User: My target is human carboxypeptidase Z (CPZ): NPAGECHRPPAADSATCVDLQLRTCSDAAYNHTTFPNLLQHRSWEVVEASSEYILLSVLHQLLEGQCNPDLRLLGCAVLAPRCEGGWVRRPCRHICEGLREVCQPAFDAIDMAWPYFLDCHRYFTREDEGCYDP
The starting binder is a nanobody, numbered sequentially: QVQLQESGGGLVQPGGSLRLSCAASGFTFDSYAMSWVRQAPGEGREWVSSISGKGGRTYYADSVKGRFTIARDNVKNTLYLLMDSLKSDDTAVYYCAKPYSRGYWMPFDYWGQGTQVTVSS

Structure prediction before any mutation:
């Protein structure tokens, strides 16, 4: 998107892009991420021991059909956010909101709340702000 | 103070069986779902199984379904994982995990030190 070519010079947006190394996220549409991630995890060891990461394992195993892999990949966008050209791109909010509506009954069926770390307003941005479809 | 202490791991041949235990204290055990999570060398932590507080609902990862059985004894405040037909892929440290809230079984706020299970020929 040519409209997104402006550099993001603030130090808070400076990111060192590293290889995406989470196996459960290997089918993401991008290959590079950064630390800290959107949950402020600072290393793969911290990510891979977190409740958020373990939840991706649950989603993969229990929420078959239309909620998976789309829901798992949404989680990947928070735990291993897309890093492009030295800055982080955020996933689209409307994707999060749509999946929450469609998938909420599946969560209710297994006594799980919608994941707190998939807050559609906190971690996801609007399309007119340059989000991507995870 | 919440404490979770796993035991029962060891070295076993493929096809063998083990029973893991997790002794729990410091909270009202029968009010919380409990889970087993494992971590193989060089891998992230992987969910294995969960059981509701009263024991009426159980959940299993596809990789262990039919081979592992989760159980709990709410009198002894102990969680169990009965592991049959073990394979080399089951080699891992196994952790007992307690969720933050009593209404949902994730996210976890406490787990133990883990117990090593090694399946080798």
How does it sit?

Model: All structures and binding effects described here are computed, not measured. The binder's framework lies against target helices, with W47 on target V58, Q61 and L62. In CDR2, R57 forms a salt bridge with target D111. CDR3 residues 104 to 108 cover a largely hydrophobic target surface including I54, L55, M112 and Y116.

User: Does Y59I/W105K make it a weaker binder?

Model: Yes, far weaker by prediction. Binder Y59 originally touches target L62 and I110, while W105 contacts target V58, L62 and M112 and hydrogen-bonds to the I110 backbone. The variant cannot be placed reliably. Losing two rings and bringing a charge to a greasy surface may explain this. The start remains our template, the design we build on.

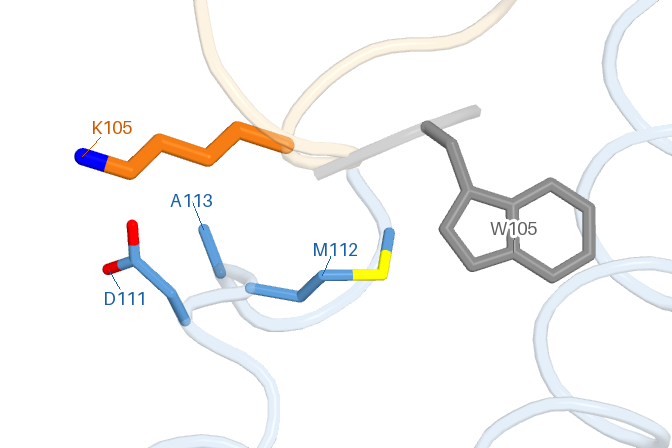
W105K near target D111, M112 and A113 (blue), with the old binder overlaid on the new pose, the old side chain gray and the new orange. Only one of the repeated predictions is pictured each time, with dashes for its possible hydrogen bonds; a bond that most other predictions lack is treated as absent in the text.

User: Does the A33V/K54S variant bind more tightly than the template?

Model: No, predicted binding is essentially unchanged. Neither position, in CDR1 and CDR2 respectively, holds a target contact before or after. Contacts shuffle elsewhere, and the template stays.

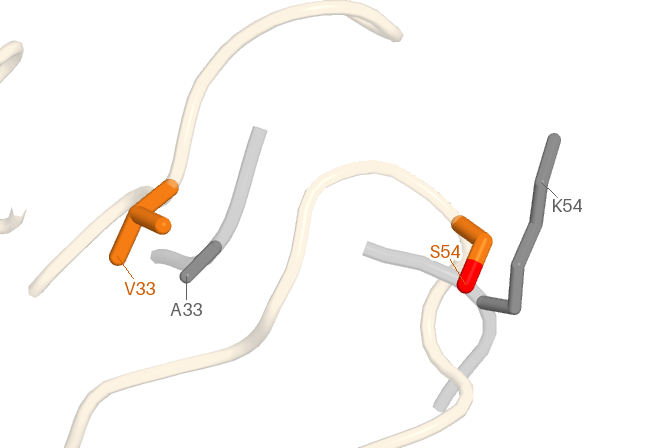
A33V/K54S, with no target residue close enough to draw.

User: Would K54S/R102P make the binder better?

Model: Probably not; it looks worse and is dropped. Neither site engages the target, but the framework loses contacts, including binder E43's salt bridge to target R23. Proline may distort CDR3, though it isn't tested alone.

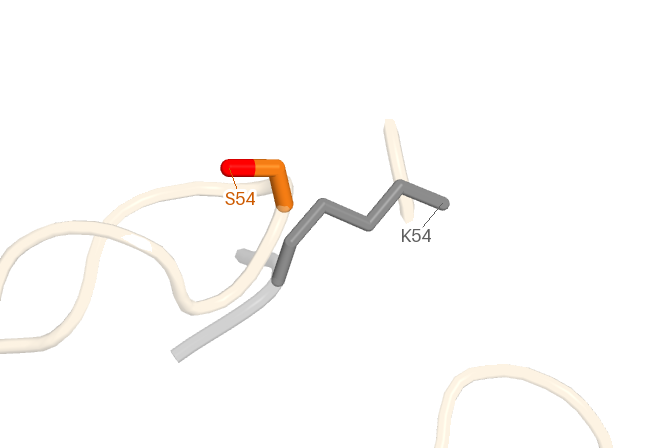
K54S, with no target residue nearby.

User: What's the binding outcome of A33Y/K54S?

Model: No meaningful shift is predicted, so the template stands. Unlike alanine, binder Y33 reaches target D111 and hydrogen-bonds to it. That bond may only repay the cost of displacing water.

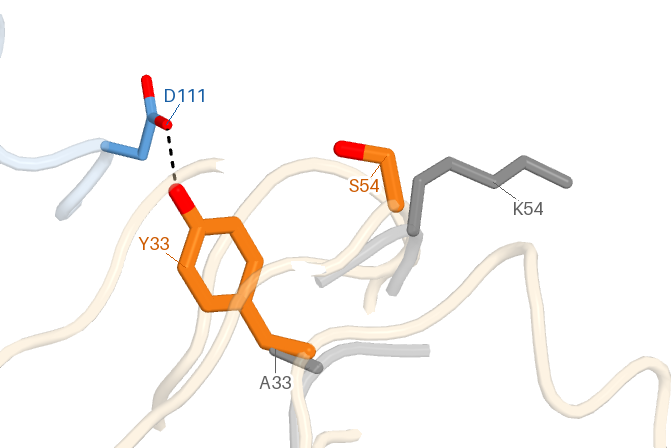
A33Y/K54S with target D111.

User: Does G53S/K54S/Y59W weaken binding?

Model: No, predicted binding is slightly stronger, and this becomes the template. Binder W59 keeps tyrosine's contacts with target L62 and I110 and adds D111, while neither serine engages the target. The broader ring plausibly helps, but its effect isn't isolated.

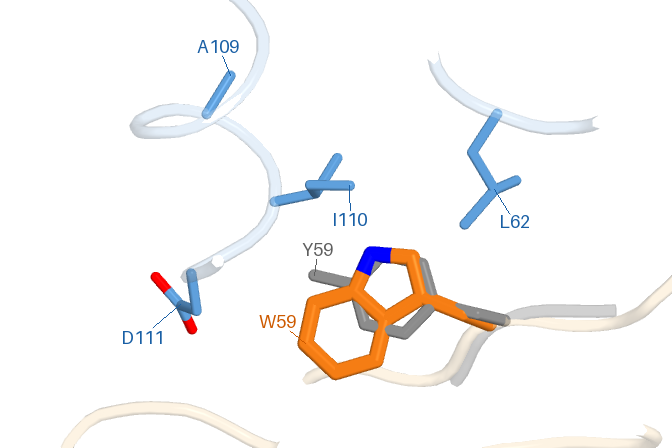
Y59W with target L62, A109, I110 and D111.

User: Does the M106F variant bind more tightly than this template?

Model: No; modelled binding is far weaker, and it is discarded. In CDR3, methionine rests against target I54 and L55, whereas phenylalanine meets S51, E52, L55, Y116 and F117. Meanwhile binder W105 loses target V58, and binder F108 loses target I54. The rigid ring may gain its contacts at its neighbours' expense.

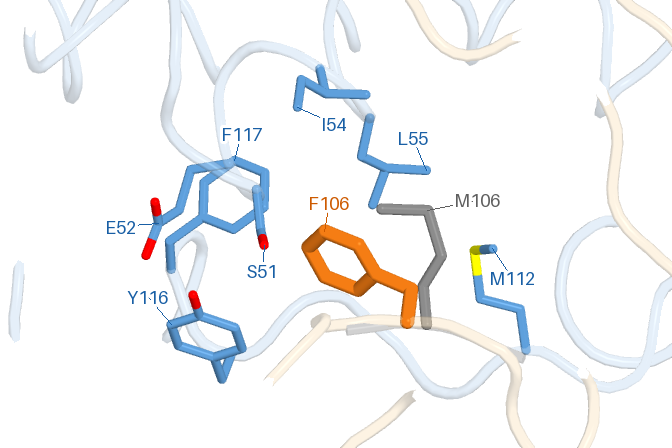
M106F among target S51, E52, I54, L55, M112, Y116 and F117.

User: Would A33G/K98R/R102K improve the binder?

Model: Probably not; it looks far worse, so the template stays. None of these positions steadily touches the target, before or after. Binder W59 loses target D111, which hardly explains so large a drop.

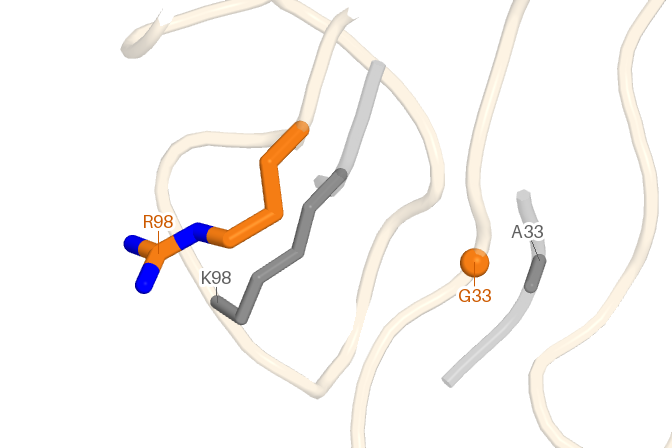
A33G/K98R, with no target residue within drawing range.

User: What's the outcome of A33G/R102K/M106F/F108W?

Model: A predicted improvement, and the new template. Binder F106 trades methionine's contact with target I54 for S51, M112, Y116 and F117, keeping L55. Binder W108 retains target I54 and adds S51. The gain comes although binder R45 loses target E48 and A49, and binder W59 loses target L62.

Since M106F alone does badly, its surroundings evidently matter. Perhaps the larger W108 holds the helix where F108 cannot, though G33 and K102 could contribute without contact. Their presence here also casts suspicion on K98R in the previous variant.

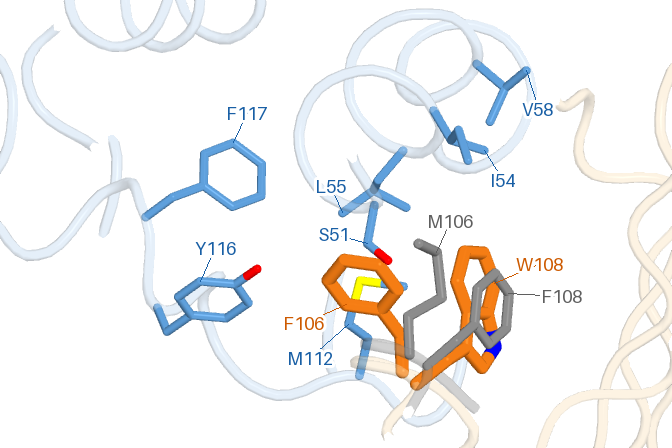
M106F/F108W with target S51, I54, L55, V58, M112, Y116 and F117.

User: Does W59Q/Y104I make it a weaker binder?

Model: Yes, much weaker by prediction, and it is dropped. In the template, W59 lies against target I110 and D111, and Y104 against target D111, M112 and A113. The variant has no dependable pose. That target loop may need broad aromatic faces, but the two substitutions can't be separated.

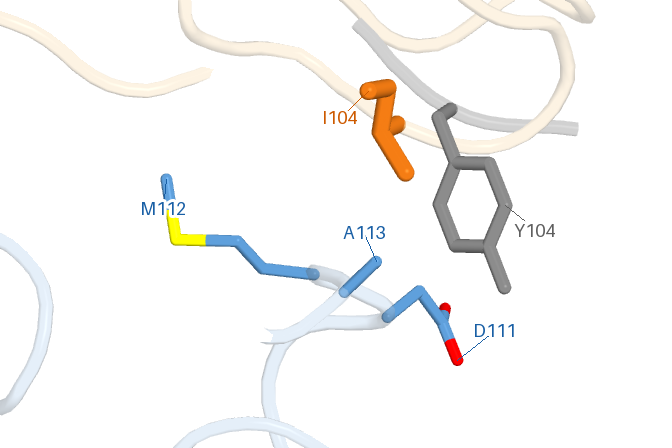
Y104I with target D111, M112 and A113.

User: Does the Y100K variant bind more tightly?

Model: No; computed binding is weaker, so Y100 stays. Neither side chain has a lasting target contact, yet binder F106 loses target Y116. Tyrosine may support CDR3's shape.

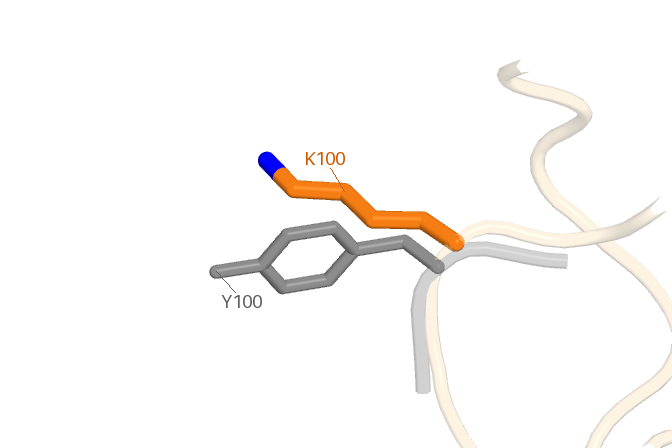
Y100K, with no target residue nearby.

User: Would S52N/S53P make the binder better?

Model: Probably not; it looks unchanged and isn't kept. Binder position 52 grazes target D111 either way, and 53 stays clear. Binder R57 loses its hydrogen bond to the target A109 backbone at no evident cost.

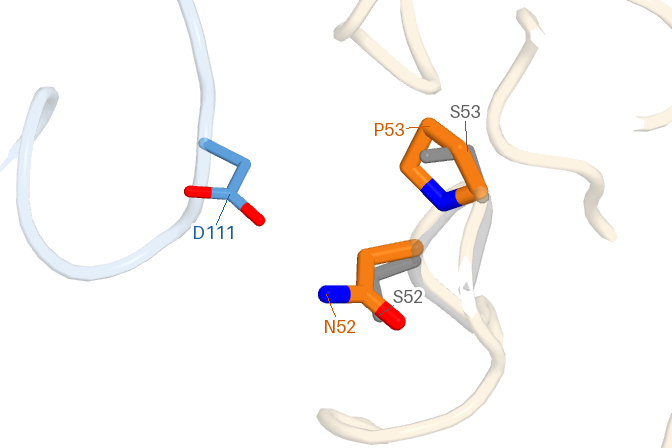
S52N/S53P with target D111.

User: What does S101T do to binding?

Model: No meaningful shift is expected. Neither serine nor threonine engages the target from this CDR3 position, so the extra methyl seems tolerated. The template is unchanged.

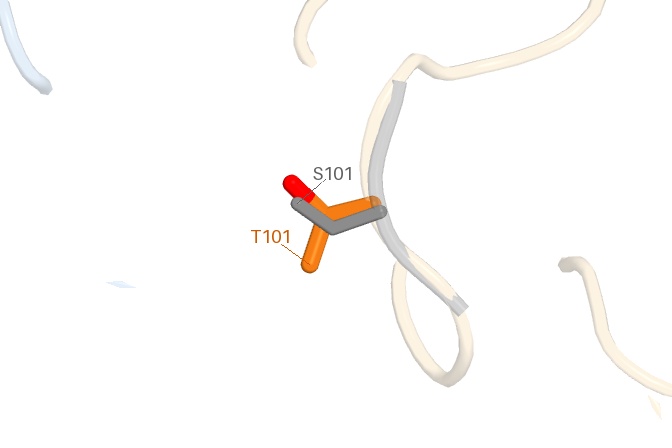
S101T, with no target residue close enough to show.

User: Does S52N/K102G/G103K weaken binding?

Model: No, it is predicted to be slightly stronger and is carried forward. Binder position 52 still only brushes target D111, 102 remains out of contact, and 103 loses its faint touch on that aspartate. The contacts don't explain the gain.

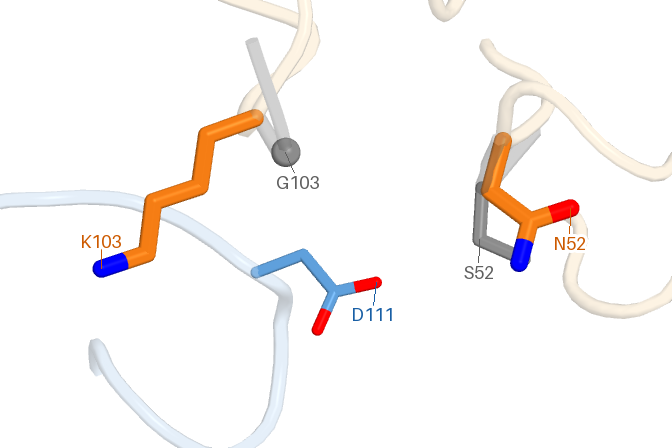
S52N/G103K with target D111.

User: Does the S53P variant bind more tightly than that template?

Model: No, modelled binding is essentially the same, and serine stays. Neither residue holds a target contact, and CDR2 apparently accommodates proline's constrained backbone.

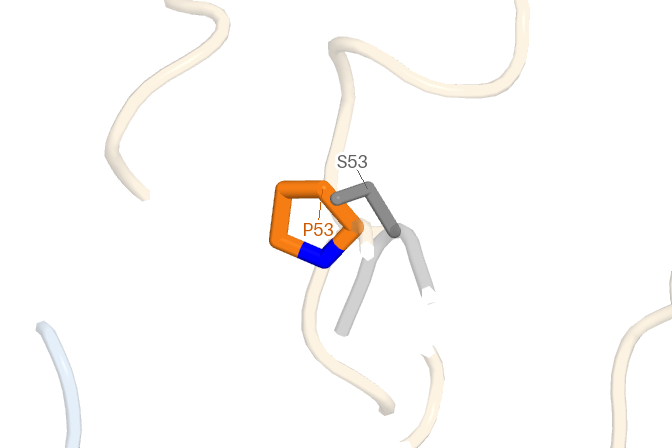
S53P, with no target residue in range.

User: Would N52M improve the binder?

Model: Probably not; it looks worse and is set aside. Methionine loses the light touch on target D111. Binder W59 also loses target I110 and D111, and binder R57 its bond to target A109. A longer side chain may unsettle CDR2 where serine or asparagine fits, outweighing binder W108's new contacts with target S51 and L55.

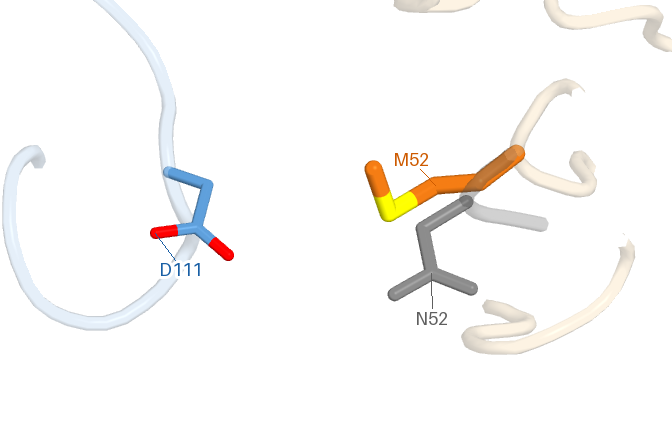
N52M with target D111.

User: Which design comes out best overall?

Model: The one carrying A33G/S52N/G53S/K54S/Y59W/R102G/G103K/M106F/F108W, which has a confidently modelled interface and is predicted to bind far better than the start: QVQLQESGGGLVQPGGSLRLSCAASGFTFDSYGMSWVRQAPGEGREWVSSINSSGGRTWYADSVKGRFTIARDNVKNTLYLLMDSLKSDDTAVYYCAKPYSGKYWFPWDYWGQGTQVTVSS

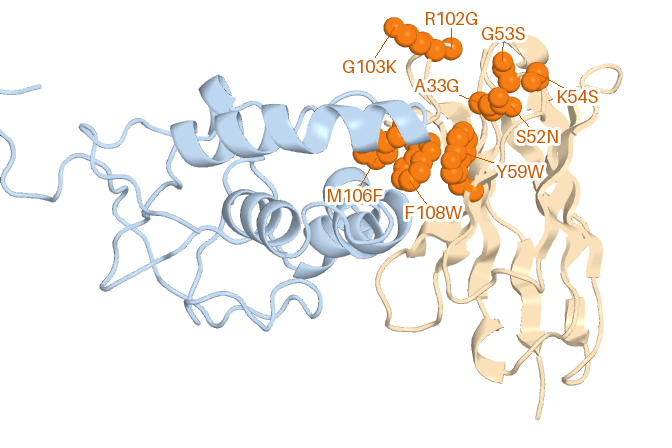
The final complex, with the target pale blue, the binder pale orange and side chains that differ from the start as orange spheres.

User: What does this target want from a binder?

Model: The predictions favor an aromatic face. Binder W59 and Y104 cover the target's I110 to A113 stretch, and binder W105 spans target L62 and M112. Binder F106 reaches target L55, Y116 and F117, but is favored only in a combination that includes W108, which lies on target S51 and I54. Around these, binder R57 supplies a positive charge for target D111, and framework R45, W47 and D62 hold the helices, though none of those four is varied.

The predictions disfavor the paired replacements of aromatics at binder 59 and 105 or 59 and 104, as well as M106F alone, methionine at 52 and lysine at 100. K98R and R102P are suspect too. Small polar residues suit 52, and CDR3 positions outside the interface deserve care, since they may help hold the aromatic face in place.